# Reshaping a minibinder for a PIN domain protein

We start with a helical minibinder of 78 residues, which has no reliably modelled position on its target, a PIN domain-containing protein from Saganbacteria. All the structures and binding changes that follow come from computation, not experiment.

The target sequence: MDLKAYRSVALDTMVFIHLFEGSAAFTGKISKLFREIEKGAINGVTTVITISEILAKPLAEQNIELADEYKNVINGFPHLRVQEINQHIAVAAAALKAKYSIRLPDALQIAGGIYSGAQAFVTNDKQLRLVEEIKIILLDKL

The starting design: DEDEEEEELLAAIERLVNAIIARRRRNPDDDDDDELVAELKRLLRRAGAGASVDAVGEMPNAVLRVMVRRLRRRRRQQ

Predicted complex (target, then binder):
Amino acid sequence: MDLKAYRSVALDTMVFIHLFEGSAAFTGKISKLFREIEKGAINGVTTVITISEILAKPLAEQNIELADEYKNVINGFPHLRVQEINQHIAVAAAALKAKYSIRLPDALQIAGGIYSGAQAFVTNDKQLRLVEEIKIILLDKL
Amino acid sequence: DEDEEEEELLAAIERLVNAIIARRRRNPDDDDDDELVAELKRLLRRAGAGASVDAVGEMPNAVLRVMVRRLRRRRRQQ
């Protein structure tokens, strides 16, 4: 799939986990996507939910240096916006959760992506494909 | 000395990563140099770097730098 058809794509936490920690199935596709974001060919969006979720494992392992590295890479990555959660996003997430019975962190990520102007939401969670408010792109289909 | 051999390996990995990044800055639309990427993969396999090795030619600059820092932290903890 050619994501360059989209000016801006939202990315859930698992995309970043695969980026940093690797995945036999997805590392090549995700690395290529982030190279396009780095070049500015596609804008990336995620929310601060990603920050909390990606840091949990290194912090549980008392690896503060790695946690700081992940945070710094995400916050400094060219053409990648980290959207804060505001009331507009919180309300939209509640509506998504009520409509689709998805987990609240997923609803916040999707709502944050929409709020930031993302045209698609990239995830490996097949249950999210039911969401109609934004195009859901599965990592399998990249 | 096994410590000196590992430090030389990590230094060579870091030099190759820096060369790849520098070439990307000069020629941002070009593909990476196949020889540099092949040598980086070879050295990363010697260092035991794991699942990401096959994708290094497609990794963004910041991720390549994280990879080098992870390898150096692993060495310091040993």
């Amino acid at each position: 799939m050619d994501l360059k058809a989209y000016r801006s794509v939202a990315l859930d936490t698992m995309v970043f986990i695969h980026l940093f920690e690797g995945s036999a199935a997805f590392t090549g596709k995700i690395s290529k996507l982030f190279r396009e974001i780095e070049k500015g060919a596609i804008n990336g969006v995620t929310t601060v939910i990603t920050i909390s979720e990606i840091l949990a494992k290194p912090l549980a392992e008392q690896n503060i240096e790695l946690a700081d590295e992940y945070k710094n890479v995400i916050n400094g990555f060219p053409h990648l916006r980290v959207q804060e959660i505001n009331q507009h996003i919180a309300v939209a997430a509640a509506a998504l959760k009520a409509k689709y019975s998805i987990r609240l962190p997923d609803a916040l990520q999707i709502a944050g992506g929409i709020y930031s102007g993302a045209q698609a939401f990239v995830t490996n969670d097949k249950q999210l494909r039911l969401v109609e408010e934004i195009k859901i792109i599965l990592l399998d289909k990249l | 000395d096994e410590d000196e051999e590992e430090e030389e390996l990590l230094a060579a990995i870091e030099r190759l990563v820096n060369a790849i990044i520098a070439r990307r800055r000069r020629n941002p639309d070009d593909d990476d140099d196949d020889e540099l990427v092949a040598e980086l993969k070879r050295l990363l396999r010697r260092a035991g770097a794991g699942a990401s090795v096959d994708a290094v030619g497609e990794m963004p600059n910041a991720v390549l730098r994280v990879m080098v820092r992870r390898l150096r932290r692993r060495r310091r903890q040993q």

A script chooses the replacements, and each design is built on the running best and compared with it.

## 1. Position 52

We change serine 52 to aspartate in a binder loop. Without a settled pose, the serine has no known partner. Predicted affinity stays about level, and the added negative charge leaves the placement uncertain.

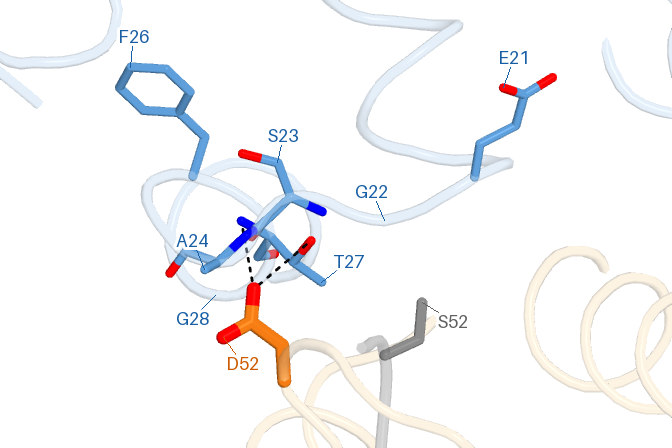
Serine 52 to aspartate near target Gly22, Ser23 and Thr27, with the old side chain gray, the new one orange and target residues blue. The close-ups each come from a single predicted structure, whose polar contacts are dashed; the description keeps to bonds found in a majority of the models.

## 2. Positions 24 and 73

Next come arginine 24 to tyrosine in the binder's first helix and arginine 73 to tyrosine in its fourth, neither with established contacts. The pair is computed to be roughly neutral. Tyr24 grazes target Arg35 and Glu38, while Tyr73 rests against target Glu61 and Asn63 and hydrogen-bonds to the Glu61 backbone. Contacts can appear without any predicted gain.

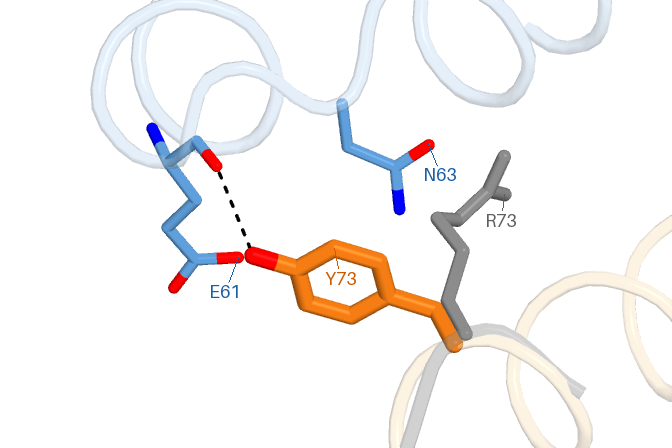
Arginine 73 to tyrosine near target Glu61 and Asn63, with the old binder overlaid on the new pose.

## 3. Position 73

Here we take the still unplaced arginine 73 to lysine. This is expected to make little difference. The charge is preserved, and the pose remains unresolved.

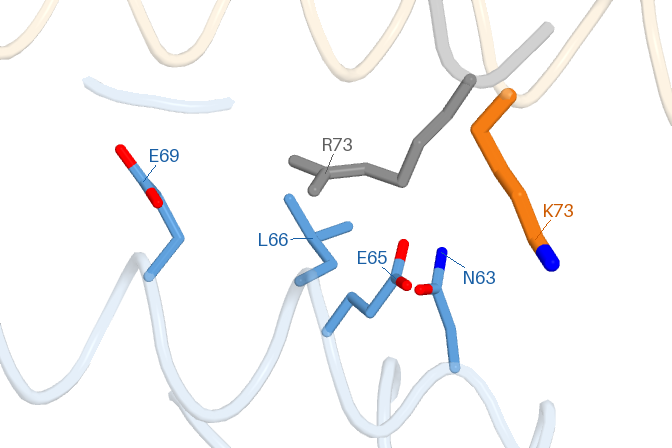
Arginine 73 to lysine near target Glu65, Leu66 and Glu69.

## 4. Positions 24 and 58

This design combines arginine 24 to isoleucine with glutamate 58 to leucine in the third helix; neither original has a defined partner. It is expected to be a weaker binder. Both charges give way to hydrocarbon, but without a trustworthy pose we cannot say which replacement costs, or why.

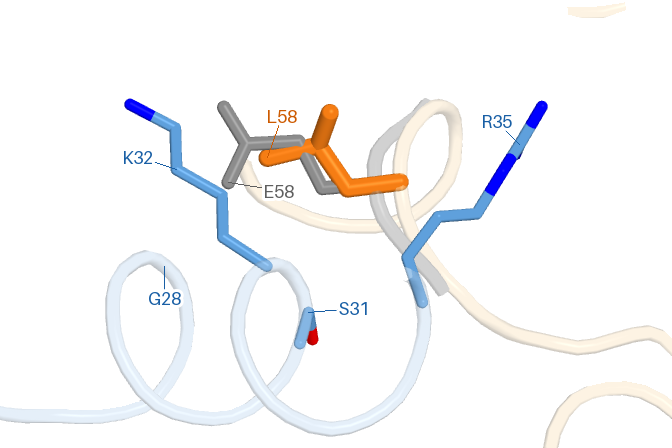
Glutamate 58 to leucine near target Ser31, Lys32 and Arg35.

## 5. Position 76

Near the end of the fourth helix, where contacts are unknown, we change arginine 76 to lysine. Predicted affinity hardly moves, and this conservative swap leaves the binder unplaced.

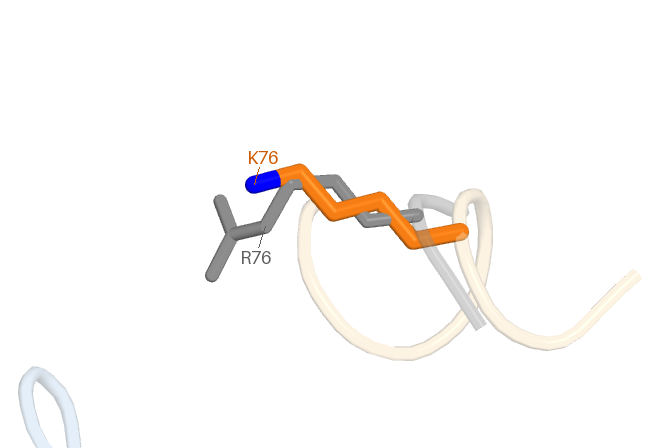
Arginine 76 to lysine, with the old binder overlaid on the new pose and no target residue close enough to draw.

## 6. Positions 58 and 66

Now we pair glutamate 58 to asparagine with valine 66 to alanine in the fourth helix, both without assigned partners. Together they are expected neither to help nor to hurt, and no dependable interface emerges.

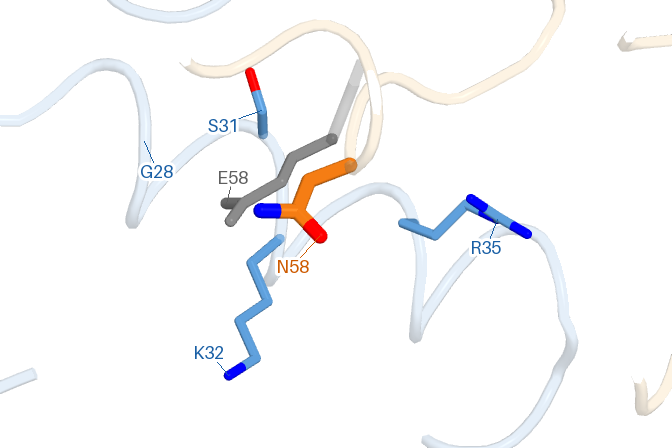
Glutamate 58 to asparagine near target Ser31, Lys32 and Arg35.

## 7. Positions 28 and 69

We change proline 28 to valine in a loop and arginine 69 to lysine in the fourth helix. Neither has known contacts. The computed effect is negligible, and the docking stays uncertain.

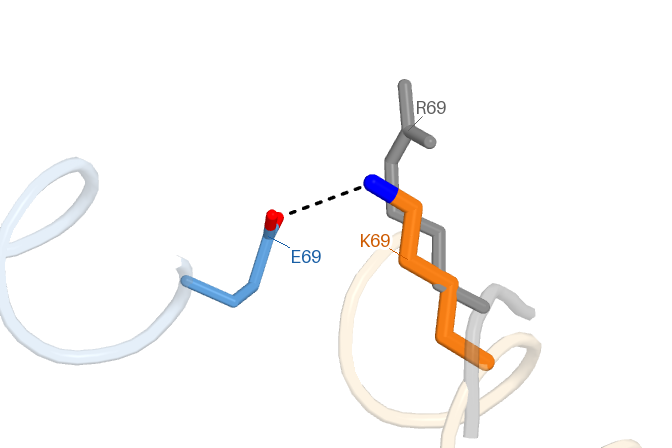
Arginine 69 to lysine near target Glu69.

## 8. Position 60

Just before the fourth helix, we take proline 60 to serine, again with no partner established. The replacement is computed to be unfavorable. There is no reliable pose to explain this, though proline restricts the backbone and serine may loosen the loop.

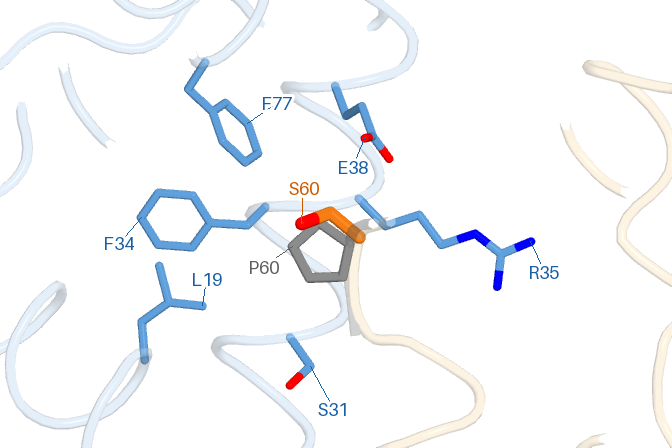
Proline 60 to serine near target Phe34, Arg35, Glu38 and Phe77.

## 9. Position 58

We reverse a charge at an unplaced position, glutamate 58 to lysine. Predicted affinity is essentially unchanged. The lysine only brushes target Gly28, Ser31, Lys32 and Arg35, perhaps too lightly for its charge to matter. The starting design remains the running best.

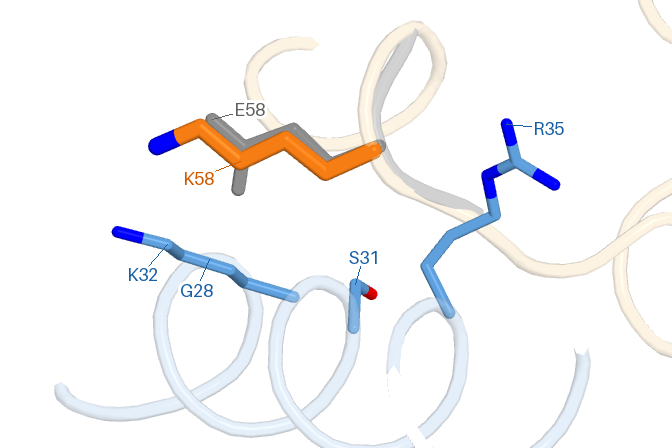
Glutamate 58 to lysine near target Gly28, Ser31, Lys32 and Arg35.

## 10. Positions 51 and 70

We change alanine 51 to valine in a loop and arginine 70 to lysine in the fourth helix, neither with defined contacts. This design is expected to be a stronger binder, and becomes the running best.

It has a credible pose. Val51 lies against target Gly22. Lys70 packs against target Leu66 and Tyr70, and hydrogen-bonds to Tyr70 and the backbone of Phe20. The shorter lysine may put its charged tip in just the right place, but the two replacements share the credit.

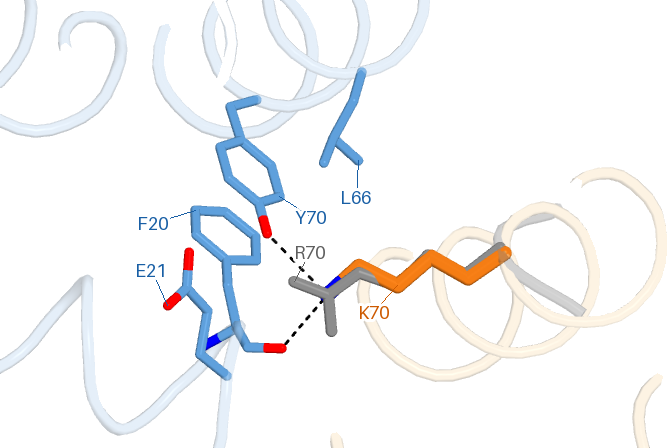
Arginine 70 to lysine near target Phe20, Leu66 and Tyr70.

## 11. Positions 61 and 70

Next are asparagine 61 to tyrosine and lysine 70 to methionine. Asn61, at the start of the fourth helix, touches target Glu38 and hydrogen-bonds to it through its own backbone; Lys70 bonds to target Phe20 and Tyr70.

Predicted affinity decreases sharply, and the pose becomes unreliable. Methionine cannot donate lysine's hydrogen bonds, a plausible cause, although the bulky tyrosine could also contribute.

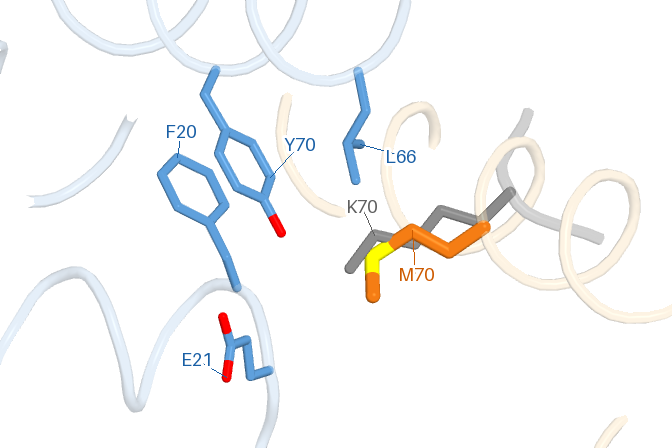
Lysine 70 to methionine near target Phe20, Leu66 and Tyr70.

## 12. Position 59

We take methionine 59 to glutamine, in a loop where the methionine only skims target Ser31 and Arg35. This is expected to hurt badly, and the binder loses its defined position. Such faint contacts do not explain the loss; perhaps the nonpolar side chain supports the loop's shape.

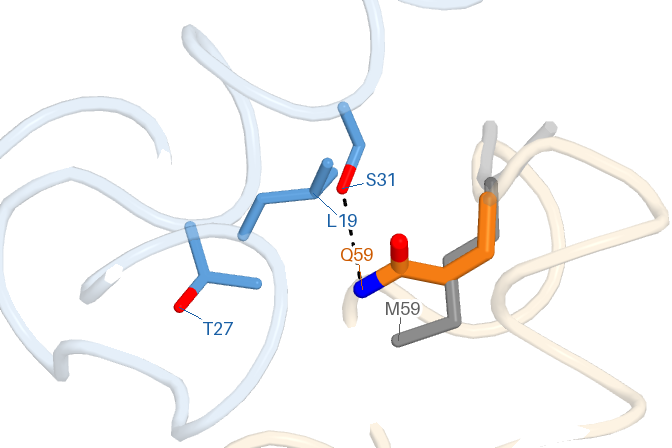
Methionine 59 to glutamine near target Leu19, Thr27 and Ser31.

## 13. Position 61

Now we change asparagine 61 to lysine, where the binder touches and hydrogen-bonds to target Glu38. Predicted affinity increases, so we carry Lys61 forward.

The backbone hydrogen bond survives, the packing against Glu38 goes, and binder Val51 now also reaches target Ser23. A positive charge near the glutamate may be useful, although no salt bridge is modelled.

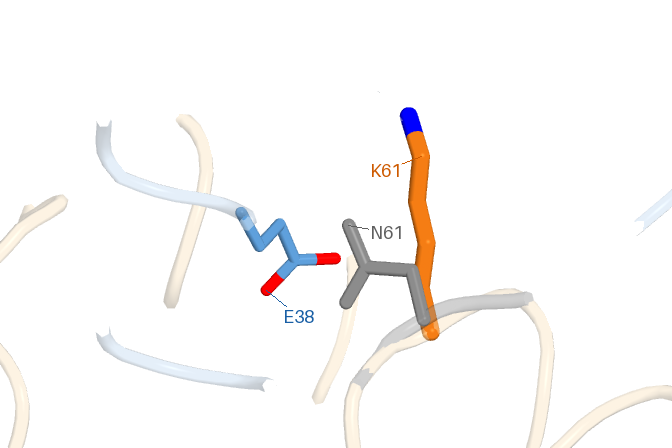
Asparagine 61 to lysine near target Glu38.

## 14. Position 66

We take valine 66 to leucine, in the middle of the fourth helix, where the valine rests against target Glu69. The replacement is computed to be favorable and joins the running best.

Leucine keeps that contact and extends to target Phe20 and Tyr70. Binder Pro60 gains contact with target Glu38, while binder Ala62 loses target Val73. The longer side chain probably covers the aromatic surface better, and leucine also suits a helix.

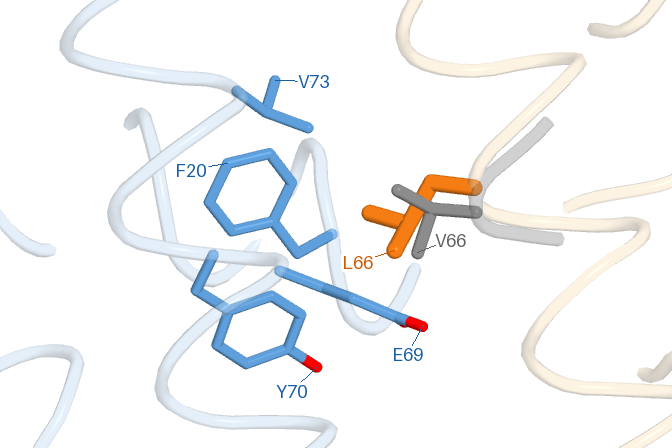
Valine 66 to leucine near target Phe20, Glu69, Tyr70 and Val73.

## 15. Positions 24 and 73

We try arginine 24 to tryptophan with arginine 73 to tryptophan. Arg24 lies against target Arg35, despite their like charges. Arg73 packs against target Glu65 and Leu66 and forms salt bridges with Glu65 and Glu69.

The design is expected to be a much weaker binder. Trp24 finds no lasting partner, and Trp73 instead touches and hydrogen-bonds to target Asn63. Binder Pro60 loses target Arg35 and Glu38, and Lys70 loses its bond to target Tyr70. One or both large rings may be shifting the binder out of register.

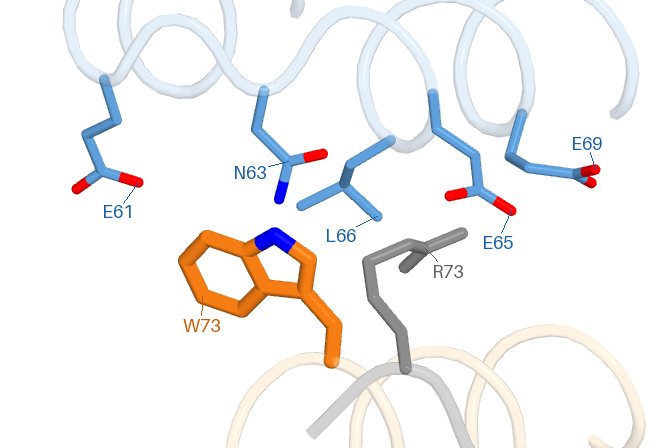
Arginine 73 to tryptophan near target Asn63, Glu65, Leu66 and Glu69.

## 16. Positions 63 and 73

Both replacements are in the fourth helix: valine 63 to isoleucine and arginine 73 to methionine. Val63 touches target Leu19, and Arg73 bridges target Glu65 and Glu69. The pair is expected to help, giving a new running best.

Ile63 reaches both Leu19 and Phe20 on the target. Met73 gives up the salt bridges but packs along target Glu65, Leu66 and Glu69. Binder Leu66 trades target Glu69 for Val73, and binder Glu58 loses its salt bridge to target Lys32. Better nonpolar packing may outweigh the lost charge pairs, though neither replacement is tested alone.

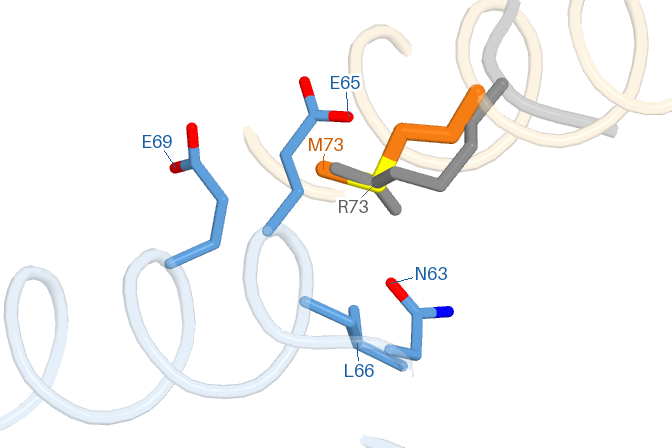
Arginine 73 to methionine near target Glu65, Leu66 and Glu69.

## 17. Positions 60 and 70

We combine proline 60 to phenylalanine with lysine 70 to proline. Pro60 nestles among target Phe34, Arg35, Glu38 and Phe77, while Lys70 hydrogen-bonds to target Phe20 and Tyr70.

This is computed to be strongly unfavorable, and no credible pose remains. Either could be responsible: phenylalanine may crowd the proline's niche, and proline at 70 removes the bonding side chain and tends to break helices.

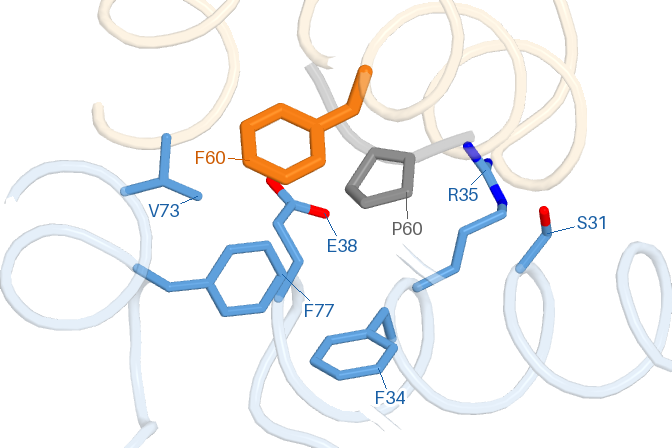
Proline 60 to phenylalanine near target Phe34, Arg35, Glu38 and Phe77.

## 18. Position 58

We change glutamate 58 to valine, where the glutamate rests against target Lys32. Predicted affinity holds about steady, so the running best stands. Valine makes the same contact, suggesting that charge matters little here.

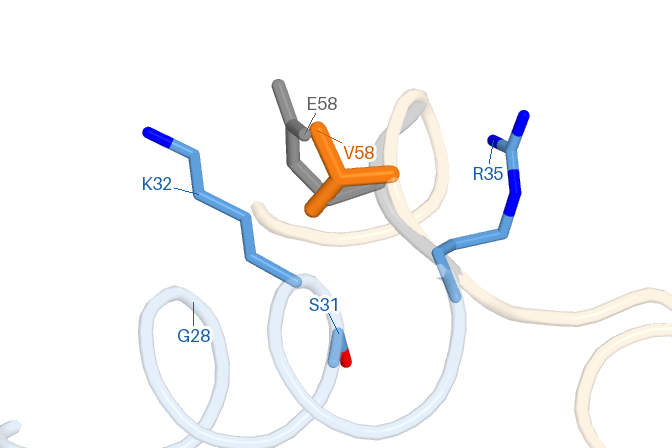
Glutamate 58 to valine near target Ser31, Lys32 and Arg35.

## What this target wants

The overall best is design 16, carrying Val51, Lys61, Ile63, Leu66, Lys70 and Met73. It has a confidently modelled interface and is expected to be a far stronger binder than the start.

Its sequence: DEDEEEEELLAAIERLVNAIIARRRRNPDDDDDDELVAELKRLLRRAGAGVSVDAVGEMPKAILRLMVRKLRMRRRQQ

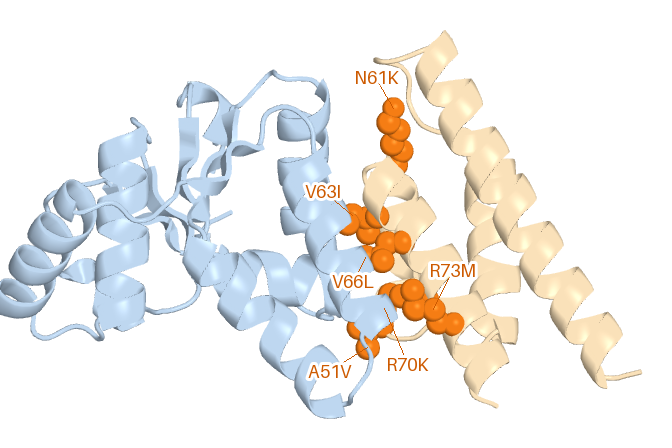
The final complex, with the target pale blue, the binder pale orange and side chains that differ from the start as orange spheres.

The predictions favor an interface built on the binder's fourth helix and the loop before it. Medium-sized nonpolar side chains at 63 and 66 cover target Leu19, Phe20, Tyr70 and Val73, with Pro60 and Ala62 meeting target Phe77. Lysine at 70 supplies hydrogen bonds beside this patch, and lysine at 61 sits near target Glu38. Binder Met73 lies along target Glu65, Leu66 and Glu69, while binder Arg69 and Arg76 form salt bridges with Glu69 and Glu65 respectively. Binder Val51 adds contact at the target's Gly22 and Ser23.

Position 58 appears fairly tolerant. The predictions argue against glutamine at 59 and serine at 60. With less certainty, because these come in pairs, they also discourage large rings at 24, 60, 61 and 73, and replacing Lys70 with a side chain that cannot donate hydrogen bonds.